# Nanobody mutations at the interface with tubulin-specific chaperone A

The target was tubulin-specific chaperone A from Heterotrichida.

Target sequence: MDIIYKMEADNKRQLKIKSGVVKRITREHDSYQKEIQKDKDRIEKLRDNNGGEHAIRKQEEVLQETIQMIPNTKKRLQDALEDLCNFMKENDTDQEMISSEEWAESNRIVEQAREVFF

Starting nanobody (numbered sequentially, not by an antibody scheme): QVQLVESGGGSVQAGGSLRLSCAASGTGYRILDMGWFRQAPGKEREGVAALRLDSGKTYYADSVKGRFTVSLDNAKNTVYLQMNSLKPEDTALYYCAAMFRHEGSGYNYFNSLYWGQGTQVTVSA

Folding the sequences together gives this model.
């Protein structure tokens, strides 16, 4: 009796942990993409305003540093998303799990992550 | 049960073409996304091309734009990757991936991510 409650509580806790990892990495990726776009816009403005070769080159270096973060972030997202989705699949007949708020939140997090991943 | 089966890999000289196929099988699921990923030796796996079925949007990595085309045959649940003007840099293990939605009511659904086994593409100079 108590063991079943502990197993269900542990599974909901694990679901929240796994979805939290996906959510954090999705936010990290979004932040890098926004930074990349800002850097590209700044380079374009410098070129349009005859901003000088040194300033453009320095800004391009900043852009490349940010771009270099993307492959690792996407790999981390892939691993986290696979882990979350596999866990949800393993629990897809557990009515307490699939009716929980943690499950609903995990679905929302997966929806956001799939847009980044695909 | 969902299964993804890739085919169409092989060896080709630079400038050549290959067409990859990925057939999705199974029942009780709706396909949300299908796409192609690749991993070259010593590199991270990267997205190559994807098709989002709910919006019809496509995605292409910058390195393949204008050379690769992703397409879908809904009748066969098969996504294709047409690879033209191949370069040695395109040498990699190519994976199909798909996100499926398992039906439920309200918040009782879930999505699942499946990968194919991969098909090797080798482009020689």
């Amino acid at each position: 009796m108590d063991i079943i409650y502990k197993m269900e509580a542990d599974n909901k806790r694990q679901l929240k942990i796994k979805s939290g990892v996906v959510k954090r990495i999705t936010r990290e990726h979004d932040s890098y993409q926004k930074e990349i776009q800002k850097d590209k816009d700044r380079i374009e403005k410098l070129r349009d305003n005859n901003g000088g070769e040194h300033a453009i080159r320095k800004q391009e270096e900043v852009l490349q540093e940010t771009i270099q973060m993307i492959p690792n972030t996407k790999k981390r997202l892939q691993d986290a998303l696979e882990d979350l989705c596999n866990f949800m699949k393993e629990n897809d007949t557990d009515q307490e799990m699939i009716s929980s708020e943690e499950w609903a939140e995990s679905n929302r997090i997966v929806e956001q992550a799939r847009e980044v991943f695909f | 049960q969902v299964q993804l089966v890739e085919s169409g890999g092989g060896s080709v000289q630079a400038g050549g073409s290959l067409r990859l196929s990925c057939a999705a099988s199974g029942t009780g699921y709706r396909i949300l996304d299908m796409g192609w990923f690749r991993q070259a030796p010593g590199k991270e796996r990267e997205g190559v091309a994807a098709l989002r079925l709910d919006s019809g949007k496509t995605y292409y990595a910058d390195s393949v734009k204008g050379r690769f085309t992703v397409s879908l045959d809904n009748a066969k649940n098969t996504v294709y990757l047409q690879m033209n003007s191949l370069k040695p840099e395109d040498t990699a293990l190519y994976y199909c991936a798909a996100m499926f939605r398992h039906e439920g009511s309200g918040y009782n659904y879930f999505n699942s991510l499946y990968w194919g086994q991969g098909t090797q593409v080798t482009v020689s100079a």

All structures and effects on binding were computed predictions rather than measurements.

## The CDR loops around target R114 and F118

The first candidate carried the binder mutations D54→T, A97→Y, Y107→F and F110→Q, and was predicted to bind far more weakly than the starting design, the initial reference. In that design, D54 formed a salt bridge with target R114, A97 lay against target F118, and F110 contacted target K89, D92 and W103. Y107 was peripheral. The candidate could not be placed reliably, so lost charge pairing, crowding at position 97 and loss of the ring at 110 all remained possible causes.

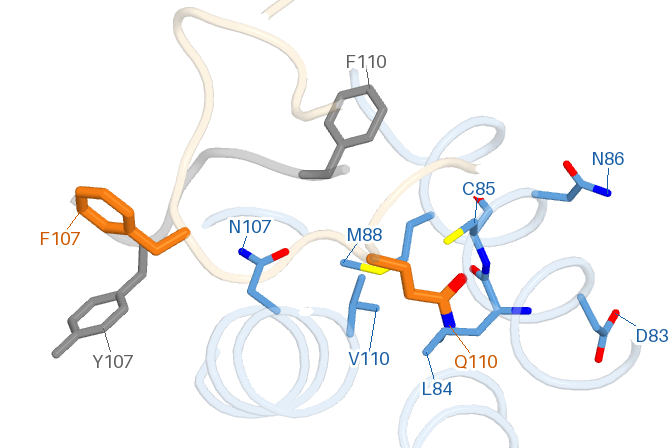
F110→Q and Y107→F laid onto the earlier design's pose near target C85, M88, N107 and V110, with old side chains in gray, new ones in orange and target residues in blue. These views use one predicted model apiece and draw its polar contacts as dashes; a bond that most other predictions lack is treated as absent in the text.

Checked in silico, L32→F, D33→S, Y59→V and Y107→W looked like a large downgrade. L32 had rested on target R114, while D33 paired with that arginine and touched target F118. Both tyrosines only grazed the target. Serine cannot preserve a salt bridge, but no dependable pose emerged to show which mutation mattered.

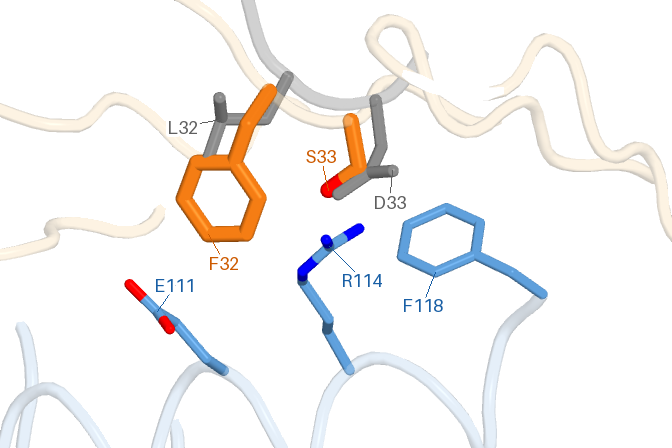
D33→S and L32→F near target E111, R114 and F118.

D33→S, Y107→R and N111→R were predicted to be highly unfavorable for binding. N111 had contacted target V110 and hydrogen-bonded to target E111. Removing an acid and adding two arginines may have brought repulsion near target R114, although the binding mode was again uncertain.

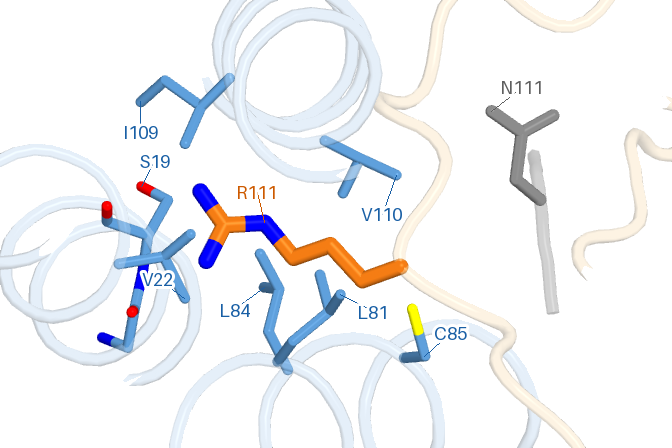
N111→R laid onto the earlier design's pose near target L81, L84, C85 and V110.

The candidate with R52→N, S55→D, Y107→G and F110→Y was predicted to bind more strongly and became the reference. R52 had formed a salt bridge with target E115 but also sat close to the like charge of target R114. Neutral N52 only brushed that arginine, so relief of repulsion may have outweighed the lost bridge. Y110 still lay against target K89 and D92, while D55 and G107 made no lasting contact.

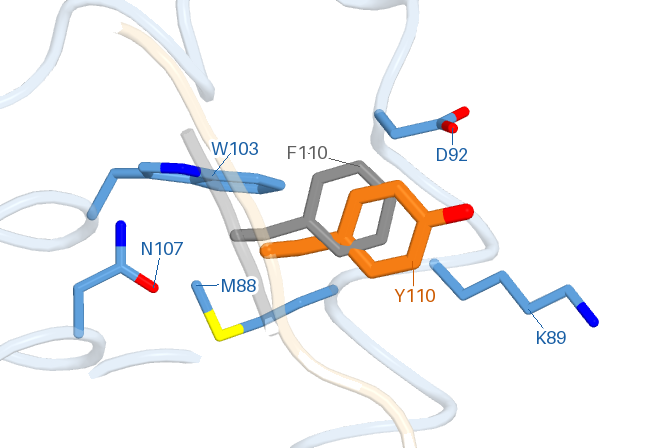
F110→Y near target M88, K89, D92, W103 and N107.

## CDR3 along the target helices, with CDR1 and CDR2

For L32→V, N108→V and N111→Y, the computed verdict was stabilizing for binding, and all three were carried forward. Y111 kept the hydrogen bond to target E111 and packed against both that residue and target V110, combining a polar tip with a broad ring. V108 offered target I98 a nonpolar partner, and V32 added a backbone hydrogen bond to target R114. Their separate contributions were not resolved.

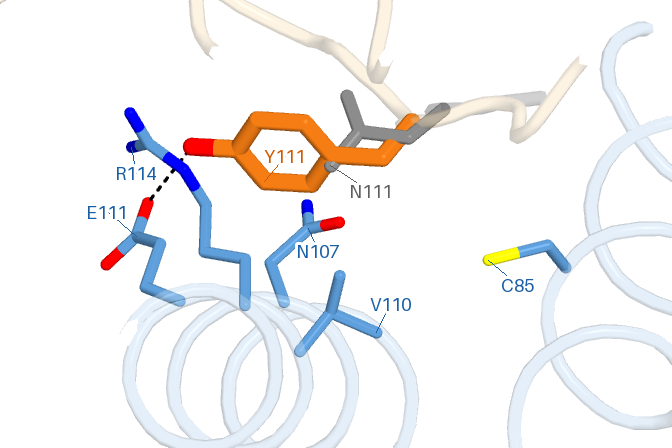
N111→Y near target N107, V110, E111 and R114.

Modelled together, N52→I, Y109→D and L113→F looked like a major downgrade. Y109 had packed on target N107, hydrogen-bonded to target E111 and made backbone bonds to target W103 and N107. D109 kept only the backbone bond to N107, and its charge was probably ill suited to the acidic neighborhood. L113 had touched target E82, F117 and F118, whereas the larger F113 traded F118 for target C85. I52 remained marginal.

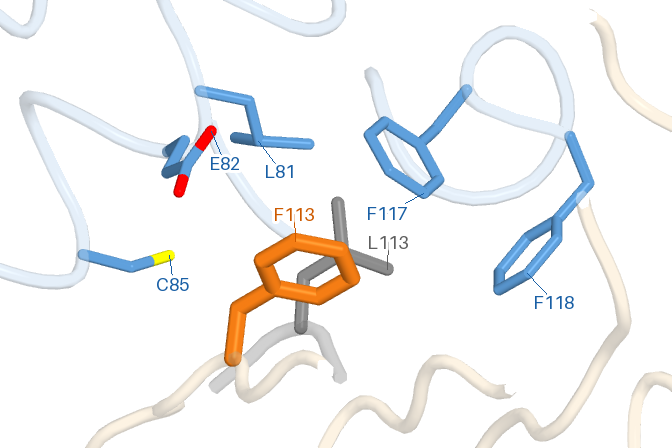
L113→F near target E82, C85, F117 and F118.

V32→L, D33→T and V108→S were predicted to be neutral for binding, leaving the reference unchanged. L32 lost the backbone bond to target R114, T33 replaced the salt bridge to it with a hydrogen bond, and S108 still touched target I98. The charge at position 33 therefore appeared dispensable in this setting, where a polar contact remained.

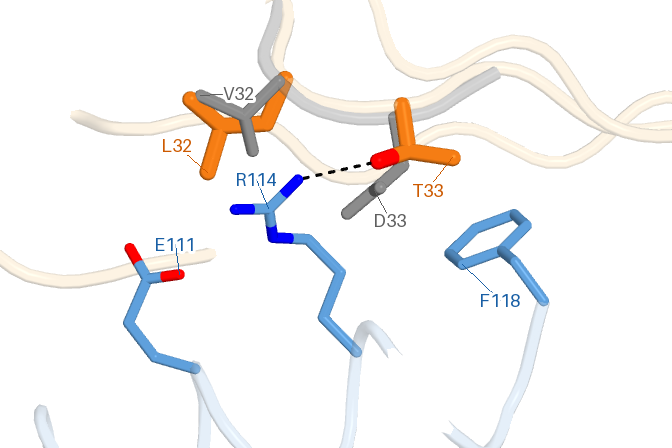
D33→T and V32→L near target E111, R114 and F118.

The N52→F, G104→L candidate was expected to bind more strongly than the reference and took its place. Both positions had contributed little contact. F52 now packed against target F118, and L104 reached target I98, so added hydrophobic burial at either site could explain the gain. Nearby contacts shifted: binder Y59 met target F118 and A97 met target F117, while D33, M99 and L113 lost their contact with F118.

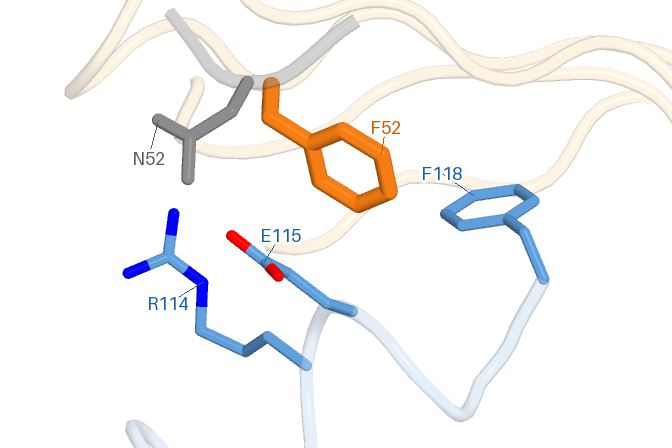
N52→F near target R114, E115 and F118.

## CDR3 near target I98, W103 and D92, with changes elsewhere

The next change, L104→F with Y109→N, was computed to destabilize binding. F104 did not maintain leucine's contact with target I98. N109 kept the backbone bonds to target W103 and N107 but lost the tyrosine's packing and its bond to target E111. Binder D54 also came close to that glutamate, a potentially repulsive pairing.

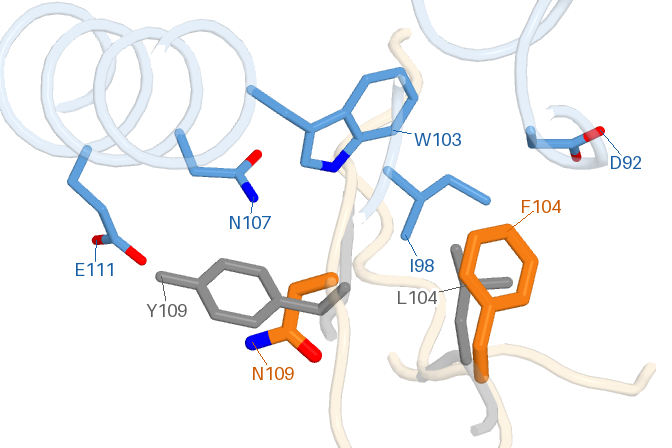
Y109→N and L104→F near target I98, W103, N107 and E111.

An in silico check of G28→T, D33→I and H102→R indicated a downgrade. I33 packed on target R114 and F118 but, unlike aspartate or threonine, could not hydrogen-bond through its side chain. R102 gained a salt bridge with target D92, which did not rescue the candidate, and T28 stayed off the interface. This suggested that the target's arginine favored a polar partner at 33.

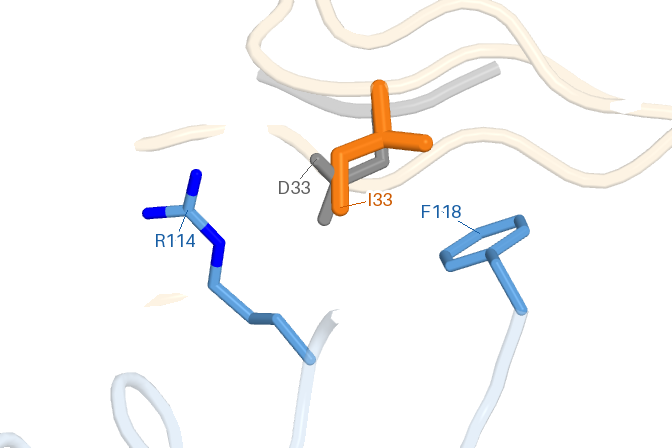
D33→I near target R114 and F118.

A50→R, A97→H, Y109→S and Y110→N were unfavorable for predicted binding. In the reference, Y110 by now packed against target M88, K89, D92 and W103 and hydrogen-bonded to D92. N110 kept that bond and the W103 contact but lost the rest, while S109 retained only backbone bonds. R50 and H97 still touched target F118 and F117, respectively, but binder F52 shifted from F118 to target R114. Reduced aromatic coverage was a plausible cause.

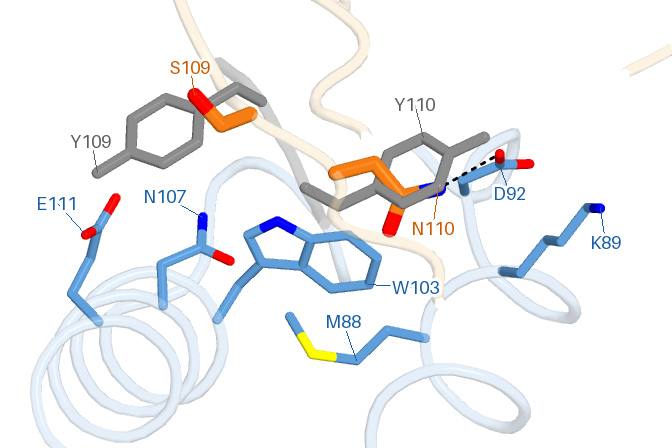
Y110→N and Y109→S near target M88, K89, D92, W103, N107 and E111.

## The surface around target V110, E111 and F117

The G35→T, A50→F, L104→G and Y111→F candidate was predicted to bind less strongly than the reference. F111 preserved the packing on target V110 and E111 but lacked the hydroxyl that bonded to E111. G104 gave up target I98, and T35 made only glancing contact. F50 touched target F118 while binder F37 and F52 lost it, suggesting that bulk at 50 displaced its neighbors.

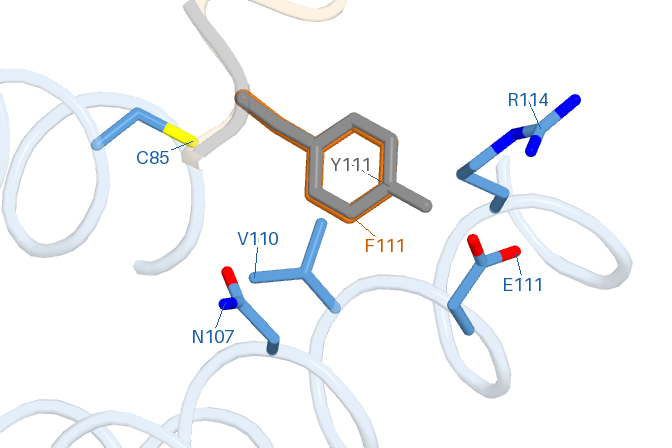
Y111→F near target N107, V110, E111 and R114.

Y111→V with L113→R received a computed verdict of strongly destabilizing. V111 lost the contacts with target V110 and E111 and only skimmed target C85. R113 bonded to the backbone of target R114 and touched target F118, but abandoned leucine's packing on target E82 and F117. A short side chain at 111 and a long, charged one at 113 apparently fitted this surface poorly.

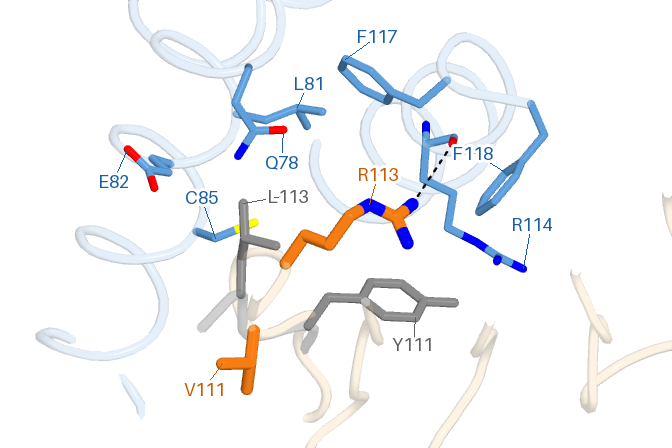
L113→R and Y111→V near target E82, C85, R114, F117 and F118.

## CDR3 beside target W103 and N107

Assessed computationally, Y109→R and Y110→F looked like a downgrade. R109 kept the backbone bonds and formed a salt bridge with target E111, yet no longer packed on target N107. F110 lost the hydrogen bond to target D92 and the contact with target M88. The new charge pair evidently did not compensate for what the two tyrosines had supplied.

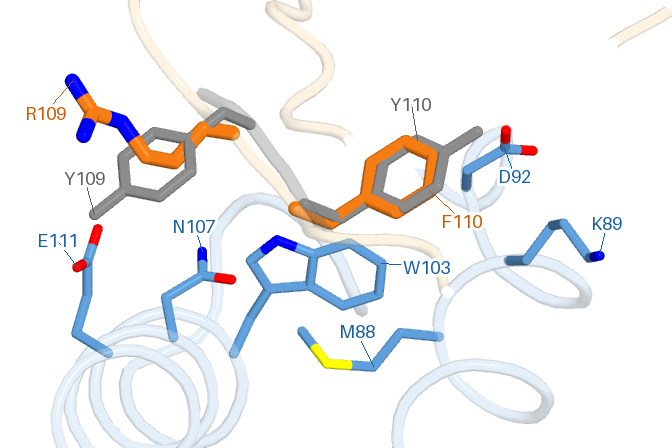
Y110→F and Y109→R near target M88, D92, W103, N107 and E111.

L104→P and Y109→V were predicted to be unfavorable for binding. P104 lost contact with target I98, and V109 kept only its backbone bonds, even as binder R101 gained a salt bridge with target E111. As with N109 and R109, binder M99 also lost contact with target V110, suggesting that the tyrosine helped organize the loop.

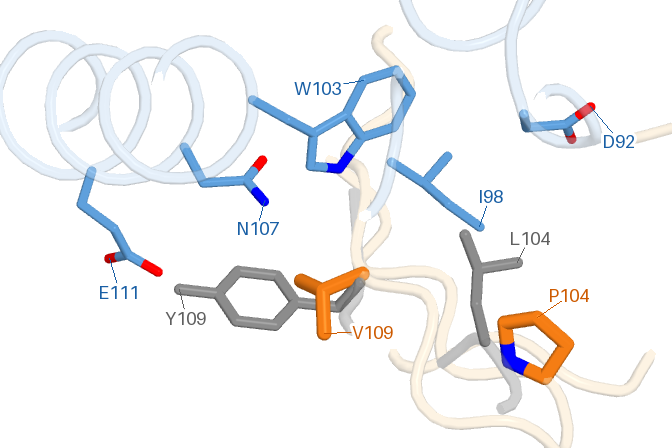
Y109→V and L104→P near target I98, W103, N107 and E111.

The candidate with G28→T, M34→A, R101→L and V108→S was expected to bind about as strongly as the reference, which was retained. Positions 28, 34 and 101 had little or no target contact before or after. S108 stayed against target I98 and added hydrogen bonds to its backbone and to target W103. These gains may have been offset elsewhere, as binder V32, Y59 and M99 each lost some packing.

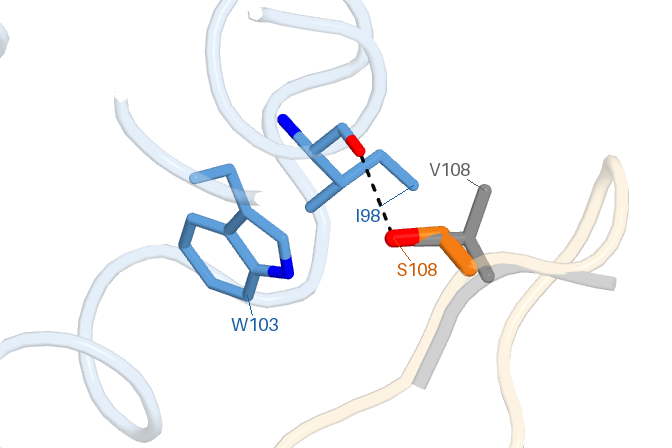
V108→S near target I98 and W103.

For R101→L, L104→F, Y109→K and Y111→L, the predicted effect on binding was strongly destabilizing. F104 did reach target I98 here, and L101 stayed away from the target. K109 kept only the backbone bond to target W103. L111 packed on target V110 and E111 and made a backbone bond to target N107, but neither replacement hydrogen-bonded to E111. Removing both tyrosines was a plausible source of the loss.

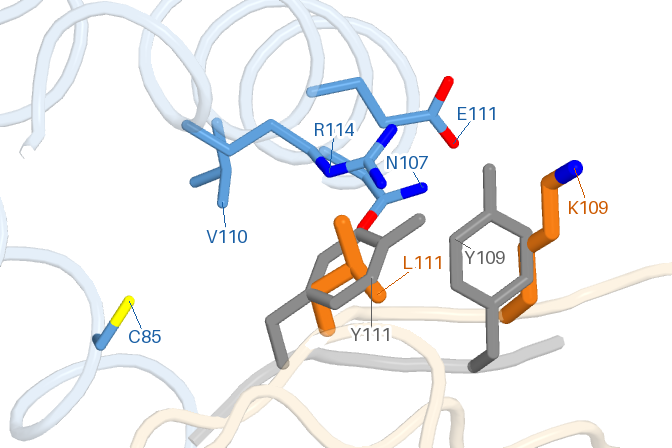
Y111→L and Y109→K near target N107, V110, E111 and R114.

## The resulting interface

The best design was the reference established by N52→F and G104→L. Relative to the start, it carried L32→V, R52→F, S55→D, G104→L, Y107→G, N108→V, F110→Y and N111→Y. It was predicted to bind far better, with a confidently modelled interface.

Final sequence: QVQLVESGGGSVQAGGSLRLSCAASGTGYRIVDMGWFRQAPGKEREGVAALFLDDGKTYYADSVKGRFTVSLDNAKNTVYLQMNSLKPEDTALYYCAAMFRHELSGGVYYYSLYWGQGTQVTVSA

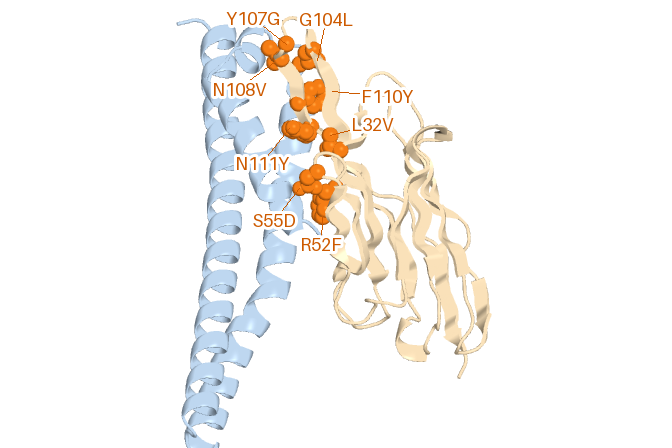
The whole final complex, with the target in pale blue, the binder in pale orange and side chains that differ from the start as orange spheres.

## What the predictions favored on this target

The predictions favored tyrosines at binder positions 109, 110 and 111. Their rings covered the surface from target M88 and K89 to W103, N107 and V110, and they hydrogen-bonded to target D92 and E111. Every candidate that replaced one of these tyrosines fared worse, although always alongside another mutation.

Nonpolar contacts flanked this core. Binder L104 and V108 met target I98, with serine also tolerated at 108. Binder F52, A50, Y59 and framework F37 surrounded target F118, while A97, L113 and framework W115 met target F117. Target R114 was best served by an acidic or hydrogen-bonding partner at 33, with aspartate retained at 54 and valine or leucine at 32.

The predictions argued against enlarging A50, A97 or L113, replacing L104, and placing a positive charge at 52 beside target R114. Because the mutations were made in groups, these preferences remained inferences. New salt bridges did not make up for lost packing and hydrogen bonds in the candidates examined.